# Reading an antibody interface on the copper chaperone CopZ

Our target, the copper chaperone CopZ from the Terrabacteria group: MANKTITLDVTGMSCDGCVKAVRAALTGVEGVSEADVNLESHTAVVTYDDSTATVETMIAEVEDFGYGAARQN

Our starting antibody Fv, heavy and light variable domains: VH: QVQLVQSGAEVKETGESLNISCKVSGNKSKKPAVSWVRQMPGNGLEWMGRIHPKFSFSNYRPSFQGHVTISADKSTSTAYLQWRSLKASDTAMYYCARRLKIRTSGTYTASGLAIWGQGTMVTVSS VL: EIVMTQSPLTLPVTPGAPASISCRSSQSLLELYGKRRFDWYLQKPGQSPQLLIYLASKRASGVPDRFSGSGSGTDFTLKISRVEAEDVGVYYCMQGFGDYDFGQGTRLEIK

This is the structural model for those sequences.
Amino acid sequence: MANKTITLDVTGMSCDGCVKAVRAALTGVEGVSEADVNLESHTAVVTYDDSTATVETMIAEVEDFGYGAARQN
Amino acid sequence: QVQLVQSGAEVKETGESLNISCKVSGNKSKKPAVSWVRQMPGNGLEWMGRIHPKFSFSNYRPSFQGHVTISADKSTSTAYLQWRSLKASDTAMYYCARRLKIRTSGTYTASGLAIWGQGTMVTVSS
Amino acid sequence: EIVMTQSPLTLPVTPGAPASISCRSSQSLLELYGKRRFDWYLQKPGQSPQLLIYLASKRASGVPDRFSGSGSGTDFTLKISRVEAEDVGVYYCMQGFGDYDFGQGTRLEIK
């Protein structure tokens, strides 16, 4: 089971429907087990298996749904 | 090579229903996210919404929510734009469009709307 | 909704001359990214729109290098170093976060 977590800054979310879309995008990445998307903080905390999933793939999928994502520094 | 091929022009009357389509061809894509864009005669481009077929999940610009339905059939790789009851103000050109993922140095970047259909003209008379 | 305001709305240009089109957003688009989800599109007469520039400054495949984009925050610019007859059409900016918003368009004409 995945033992890594990462926080992404997520932009373009303005409503609960946007939160559902971002969660769907992230959990649709193979190796992602959980995505806790928070509209108020504009973040997603993603639990994943780093041997299967990459942050770059997560960002690409969120962007394909029409939103923005970046590693939080 | 990925192409978006749209259904043909439509001439309709107010109150009629309509379903226009946008088929992804040329490449085996599992989950083409597809946007619909309206262009009223003599006017600019207006994004209406998009469908994420992998999850059957649609997002709409609020002004279109409730008036149109955006859907997809994954088995045929086809997205749809549907009206239950057309208005004269629905007279417009309708485009489907999608992003491409661009591979650079072992990573991916999503492009803008890189692939566009040829457009479907919808004319609604009273 | 983010309002994208283009300037000018009509741009007559002498062939071979440079051209510049501005687009201003009502809100800062890309504060959280090193990437700017901001695009430019060209719609030539009778054609579908085509992507010219994405991520504010990256040229789409097949787009000549006379097209360049720049900008950050709320102000973005498309430049054409030498306008050619094939560049005639309407240019749209677009913000690509969430609900996409297009600018109203800039019609480029050869004078």

The site we will look at spanned two target helices. One carried Lys20, Ala21 and Ala24; the other carried acidic Glu61, Glu63 and Asp64, followed by Phe65. Beside them lay loop residues Gly12, Gly66 and Tyr67, and strands bearing Thr11, Ala69 and Ala70.

All structures and binding effects here were computed, and none has been tested at the bench. Numbering runs sequentially along each chain, not by an antibody scheme. Each round mutated the best design so far, which I call the template. The first template had no reliable pose on CopZ.

## 1. Heavy His52Glu and light Leu32Tyr

Against the template, this pair ranked lower for predicted binding. It put an acid in heavy CDR2 and an aromatic ring in light CDR1. Neither design docked convincingly, so no contact explained the drop, and the template stayed.

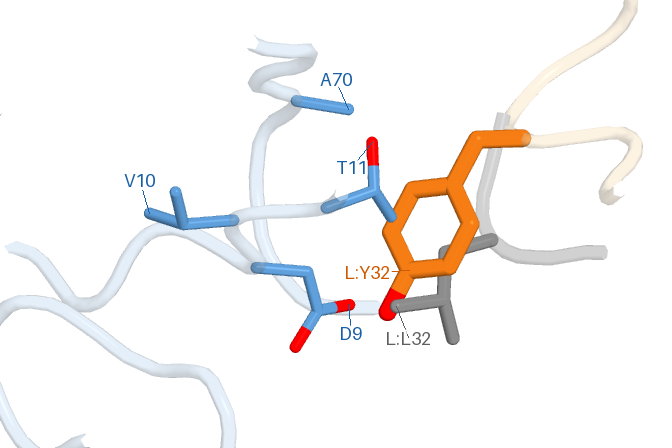
Light Leu32Tyr with target Asp9, Val10, Thr11 and Ala70, showing the old side chain in gray, the new in orange and the target in blue. These views use one predicted model apiece and draw its polar contacts as dashes; some don't hold up in repeat predictions, and the text doesn't count them.

## 2. Heavy Phe55Met and light Gly98Asp

Here the consequence was weaker predicted binding. Heavy CDR2 traded a ring for a flexible chain, and light CDR3 gained a negative charge. With no dependable pose, neither mutation could be singled out, and both were dropped.

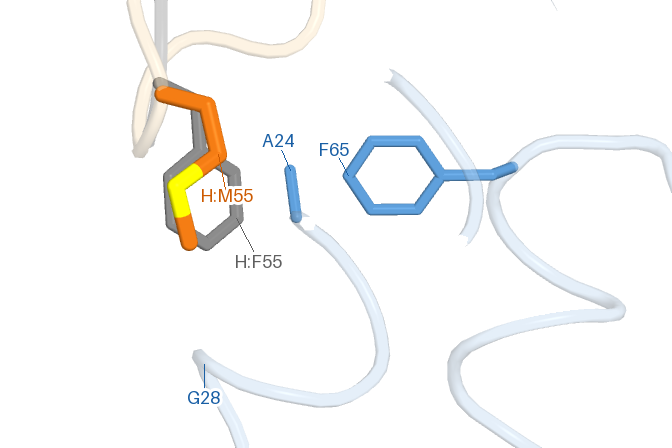
Heavy Phe55Met with target Ala24, Gly28 and Phe65.

## 3. Light Tyr100Asp

The bottom line on light Tyr100Asp was essentially unaffected predicted binding. Replacing a large aromatic in CDR3 with a small acid left the placement just as uncertain, and the template was kept.

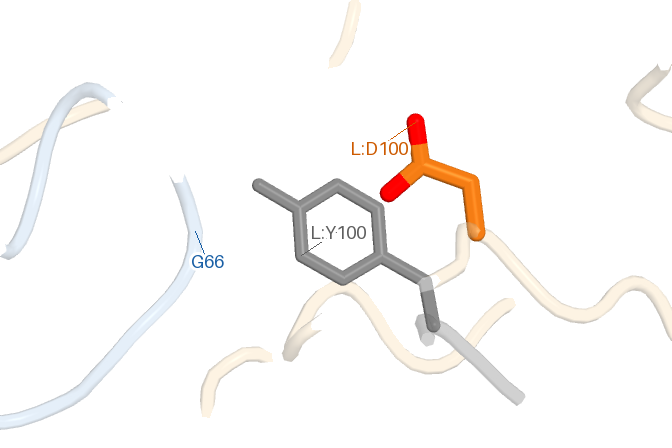
Light Tyr100Asp with target Gly66.

## 4. Heavy Arg50Pro

With heavy Arg50Pro, the modeled hold on the target loosened. Proline removes a charge and restricts the backbone, and either might have mattered at this CDR2 position, but there was no trustworthy pose to check. Arginine stayed.

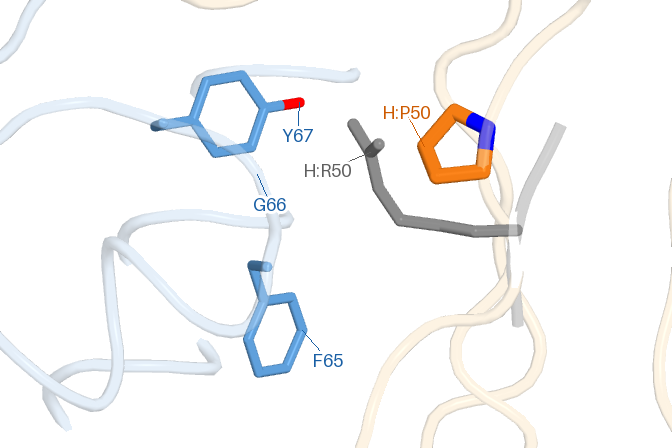
Heavy Arg50Pro with target Phe65, Gly66 and Tyr67.

## 5. Light Tyr33Leu and light Tyr100Phe

The computed effect of this pair was reduced engagement. Both mutations removed a hydroxyl, making light CDR1 and CDR3 greasier. The pose remained unresolved, leaving the cause open, and neither was kept.

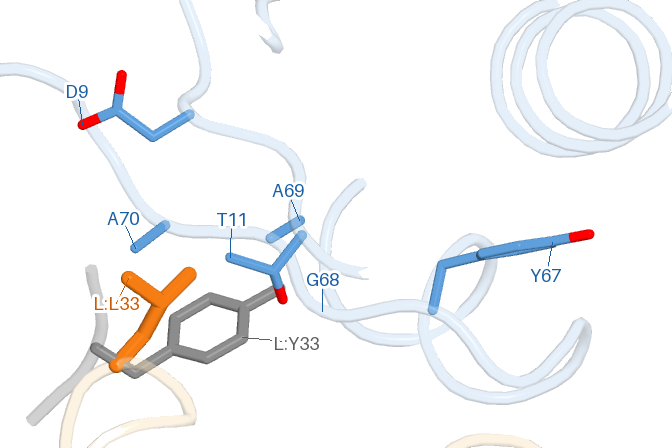
Light Tyr33Leu with target Asp9, Thr11 and Tyr67 through Ala70.

## 6. Light Arg37Asn

Compared with the template, light Arg37Asn ranked about equally for predicted binding. CDR1 lost a positive charge, the antibody still found no definite position, and the template stood.

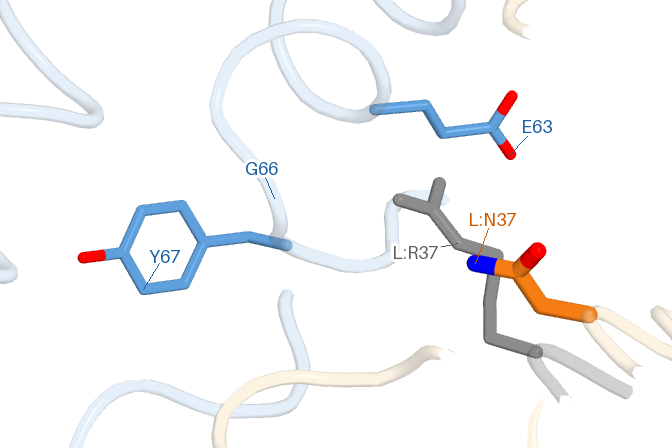
Light Arg37Asn with target Glu63, Gly66 and Tyr67.

## 7. Light Tyr33Trp and light Gly96Thr

Under these two mutations, predicted binding held roughly steady. Added bulk in light CDR1 and CDR3 produced no credible pose, so again the template went on unchanged.

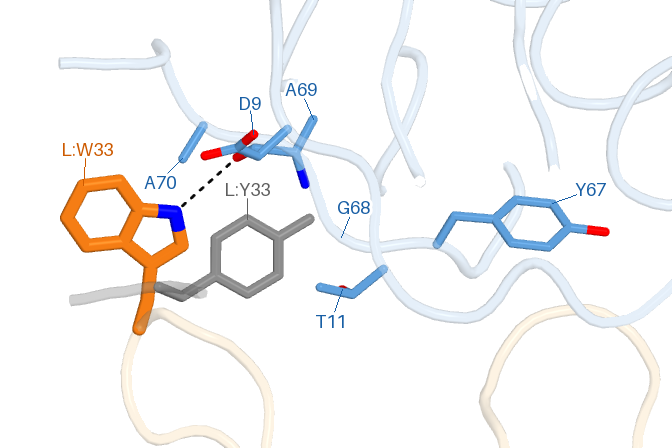
Light Tyr33Trp with target Asp9, Thr11 and Tyr67 through Ala70.

## 8. Heavy Ala110Leu and light Tyr33Asn

The verdict on this pair was improved predicted binding, and it became the template. Where no pose had been reliable, we now had an interface to read. Heavy Leu110, in CDR3, rested against target Ala60 and Asp64, while light Asn33 hydrogen-bonded to target Glu63.

Both made chemical sense. Leucine can cover the surface that a small alanine leaves exposed on a helix, and an asparagine amide can donate a hydrogen bond to a carboxylate. Since they arrived together, the credit belonged to the pair.

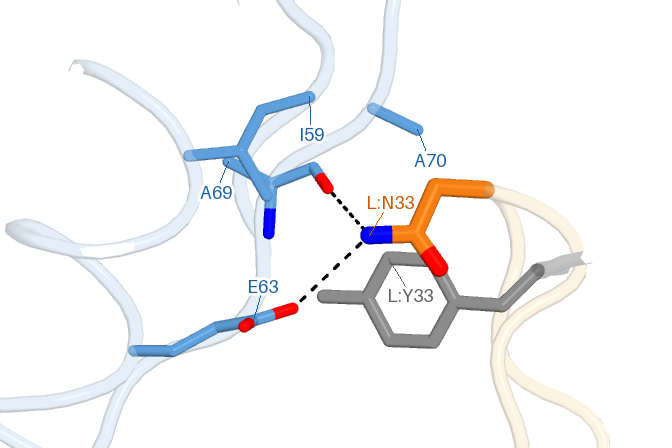
Light Tyr33Asn with target Ile59, Glu63, Ala69 and Ala70, the old binder laid onto the new pose.

## 9. Heavy Arg50Asn

With heavy Arg50Asn, the predicted grip slackened, and the mutation was discarded. The arginine had only grazed target Asp64, Phe65 and Gly66, yet without it the pose became uncertain. Recalling the proline result, we might infer that its reach or charge mattered more than those faint contacts suggested.

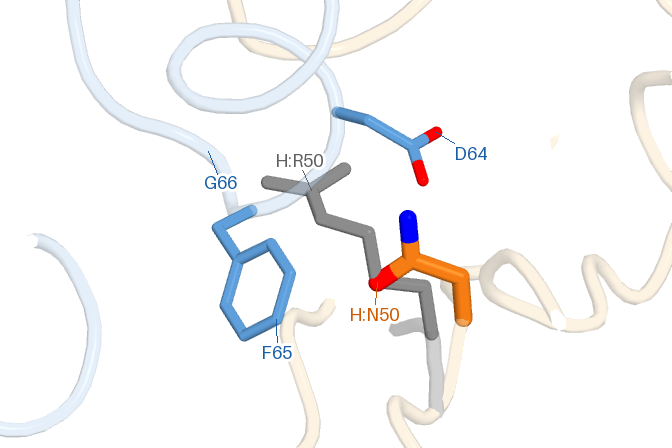
Heavy Arg50Asn with target Asp64, Phe65 and Gly66.

## 10. Heavy Lys30Arg

This mutation lowered modeled engagement relative to the template. The CDR1 lysine had made no lasting contact with CopZ, and arginine kept its charge, yet the pose lost its definition. The contacts offered no explanation. Lysine stayed.

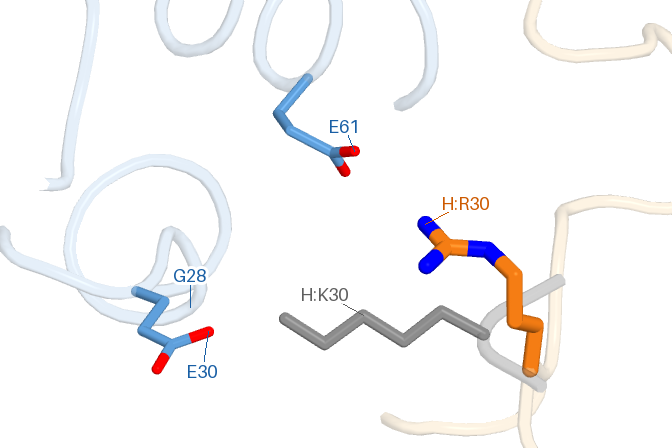
Heavy Lys30Arg with target Gly28, Glu30 and Glu61, the variant laid onto the earlier design's pose.

## 11. Heavy Tyr108Glu

Set beside the template, heavy Tyr108Glu ranked about level for predicted binding. The CDR3 tyrosine had lain against target Thr57; glutamate found no steady partner, and the antibody shifted.

Heavy His52 lost its packing on target Asp64, and heavy Phe55 left target Ala24. In exchange, heavy Phe57 met target Lys20, heavy Asn59 hydrogen-bonded to target Tyr67, and light Leu32 reached target Thr11. Gains and losses may have canceled, and the template was retained.

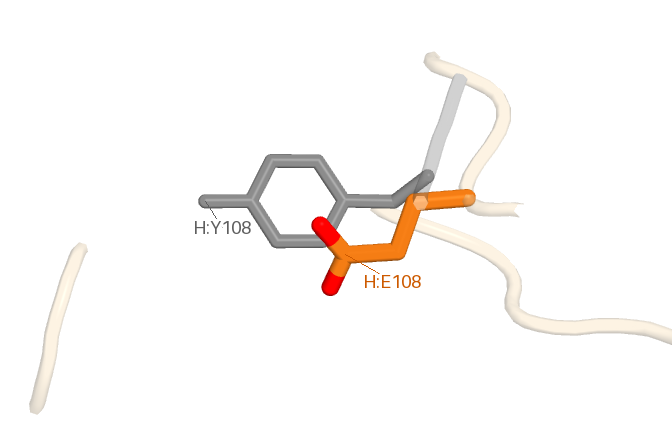
Heavy Tyr108Glu, the old binder laid onto the new pose, with no target residue close enough to draw.

## 12. Heavy Arg50Lys and heavy Phe57Trp

Predicted binding worsened with these two CDR2 mutations. The template's heavy Phe57 had nestled against target Ala21 and Phe65, with heavy Arg50 brushing target Asp64 through Gly66. The variant had no convincing pose and was set aside. Lysine may have been a poor substitute for arginine's broad hydrogen-bonding group, or tryptophan too bulky; the pair could not tell us which.

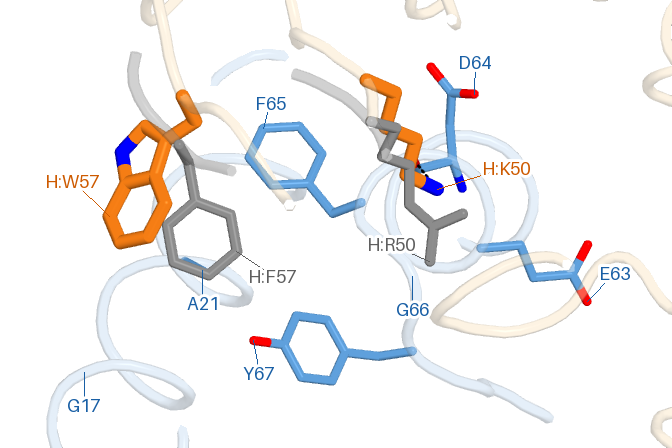
Heavy Phe57Trp and Arg50Lys with target Gly17, Ala21 and Glu63 through Tyr67.

## 13. Light Arg37Asn

Tried on the current template, light Arg37Asn again left predicted binding about the same. This time we could see what went: arginine had formed a salt bridge with target Glu63, and asparagine made no stable contact. Perhaps the bridge barely repaid the cost of stripping water from two charges. Arginine remained.

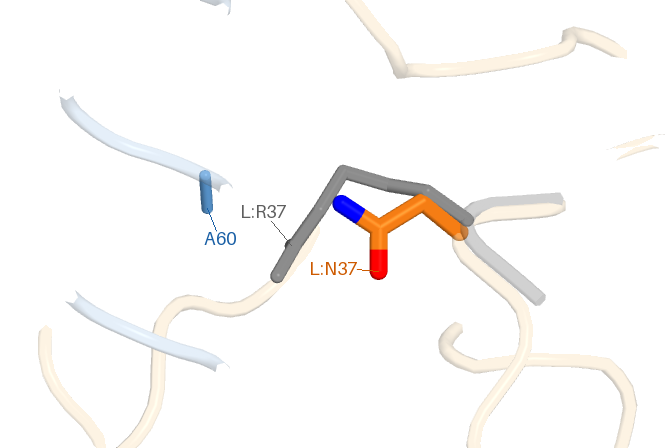
Light Arg37Asn with target Ala60, the old binder laid onto the new pose.

## 14. Light Gly98Ile

With light Gly98Ile, the modeled hold tightened, giving us a new template. Glycine had scarcely reached target Gly66. Isoleucine packed against target Gly12, and its backbone hydrogen-bonded to the backbone of Gly66. The pose also shifted, adding contacts from heavy Leu110 to target Glu63 and from light Leu32 to target Gly68.

Glycines on a target leave room for a partner's side chain to come close. Isoleucine plausibly used that room while steadying its own CDR3 loop.

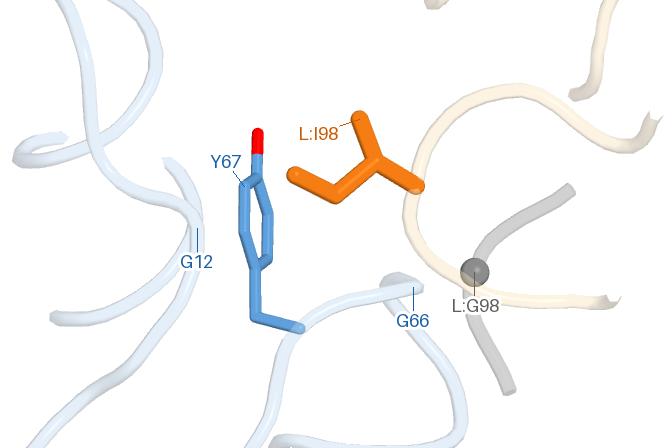
Light Gly98Ile with target Gly12, Gly66 and Tyr67.

## 15. Heavy Phe57Ile and light Phe38Leu

Together these raised computed engagement, and both were carried forward. In the shifted template, heavy Phe57 had leaned on target Lys20. Isoleucine instead sat against target Ala21 and Phe65, a nonpolar patch that may suit a compact side chain. Light position 38 had no steady target contact before or after, though an indirect contribution remained possible.

Nearby, light Asn33 regained its hydrogen bond to target Glu63, and light Leu32 moved from target Gly68 to Thr11. One apparent liability came too: light Glu31 approached the like-charged target Glu63.

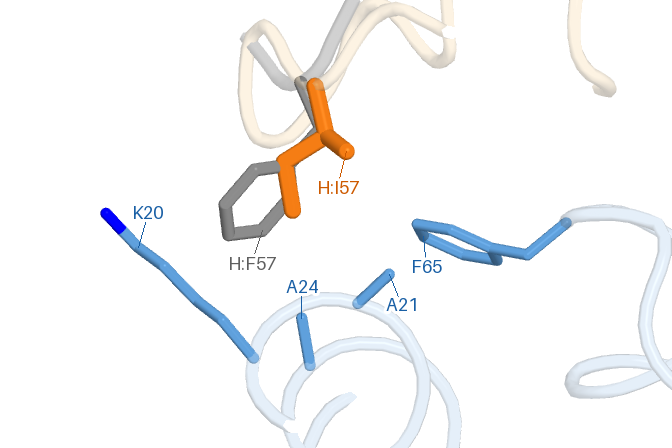
Heavy Phe57Ile with target Lys20, Ala21, Ala24 and Phe65.

## 16. Heavy Tyr108Trp and light Ile98Val

This variant ranked below the template for predicted binding and was dropped. Heavy Tyr108 had packed along target Thr57, Ala60 and Glu61, hydrogen-bonding to Glu61. Tryptophan only skimmed Thr57 and Ala60, and neighboring heavy Thr107 lost its hydrogen bond to target Thr57.

The shorter light Val98 kept its contact with target Gly12 and its backbone bond to Gly66, but no longer reached Tyr67. Either set of losses could have explained the decline.

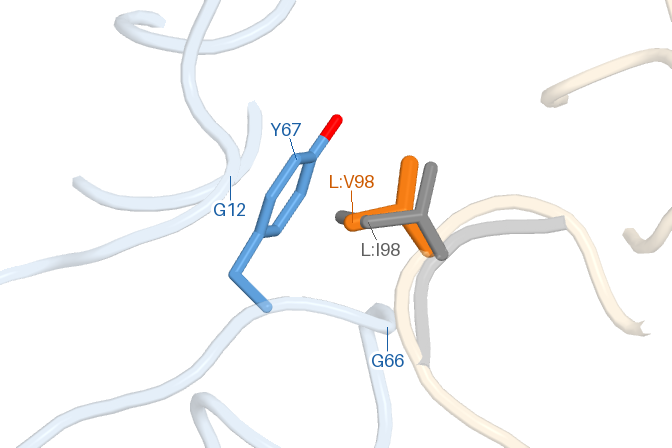
Light Ile98Val with target Gly12, Gly66 and Tyr67.

## 17. Light Ile98Leu

Predicted binding improved with light Ile98Leu, and it was adopted. Like isoleucine, leucine packed against target Gly12 and Tyr67 and made the backbone bond to Gly66, so the contacts alone did not explain the gain. Branching one carbon farther from the backbone may have allowed an easier fit.

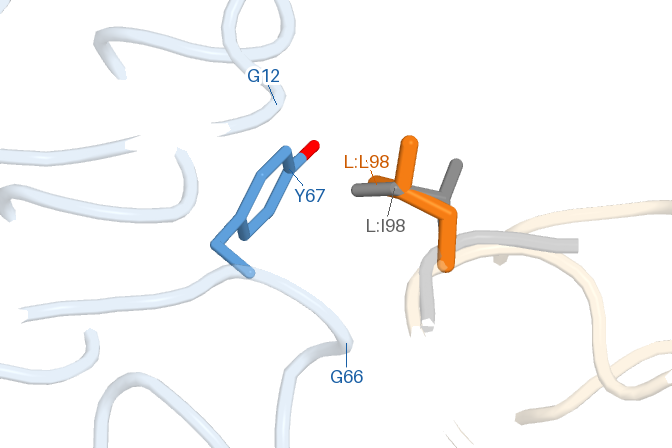
Light Ile98Leu with target Gly12, Gly66 and Tyr67.

## The resulting design and what CopZ asks of a binder

That last variant was the best overall: VH: QVQLVQSGAEVKETGESLNISCKVSGNKSKKPAVSWVRQMPGNGLEWMGRIHPKFSISNYRPSFQGHVTISADKSTSTAYLQWRSLKASDTAMYYCARRLKIRTSGTYTLSGLAIWGQGTMVTVSS VL: EIVMTQSPLTLPVTPGAPASISCRSSQSLLELNGKRRLDWYLQKPGQSPQLLIYLASKRASGVPDRFSGSGSGTDFTLKISRVEAEDVGVYYCMQGFLDYDFGQGTRLEIK

It carried heavy Phe57Ile and Ala110Leu, with light Tyr33Asn, Phe38Leu and Gly98Leu. Its predicted binding was far better than the starting design's, and its interface was modeled with confidence.

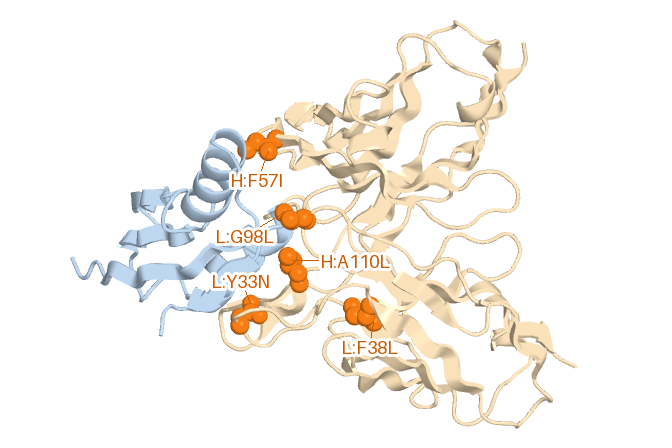
The whole final complex, with the target pale blue, the binder pale orange and side chains that differ from the start as orange spheres.

So what did the predictions favor? First came medium-sized aliphatic side chains on the target's small and aromatic residues: light Leu98 on Gly12 and Tyr67, heavy Ile57 on Ala21 and Phe65, and heavy Leu110 on Ala60 and neighboring Asp64. Light 98 was the clearest case, because single mutations ranked leucine above isoleucine and isoleucine above glycine. Two rings extended this packing, heavy Phe55 on target Ala24 and light Phe97 on target Thr11, Gly12 and Tyr67.

Second, the models favored hydrogen-bond donors and positive charges along the acidic helix. Target Glu61 paired with heavy Lys101 and Tyr108, Glu63 with light Asn33 and Lys35, and Asp64 with heavy His52 and the backbone of heavy Ala33. Heavy Thr107 bonded to target Thr54 and Thr57. Exposed target backbone mattered to this pattern too: Phe65 bonded to heavy Arg50, Gly66 to light Leu98, and Ala69 to light Asn33.

Finally, the predictions argued against replacing heavy Arg50, since every variant lacking it fared worse, and against arginine at heavy 30. More tentatively, because these came in pairs, they disfavored tryptophan at heavy 57 or 108 and valine or aspartate at light 98. And they cautioned against trusting a contact on looks alone, since light Arg37 gave up its salt bridge at little or no predicted cost.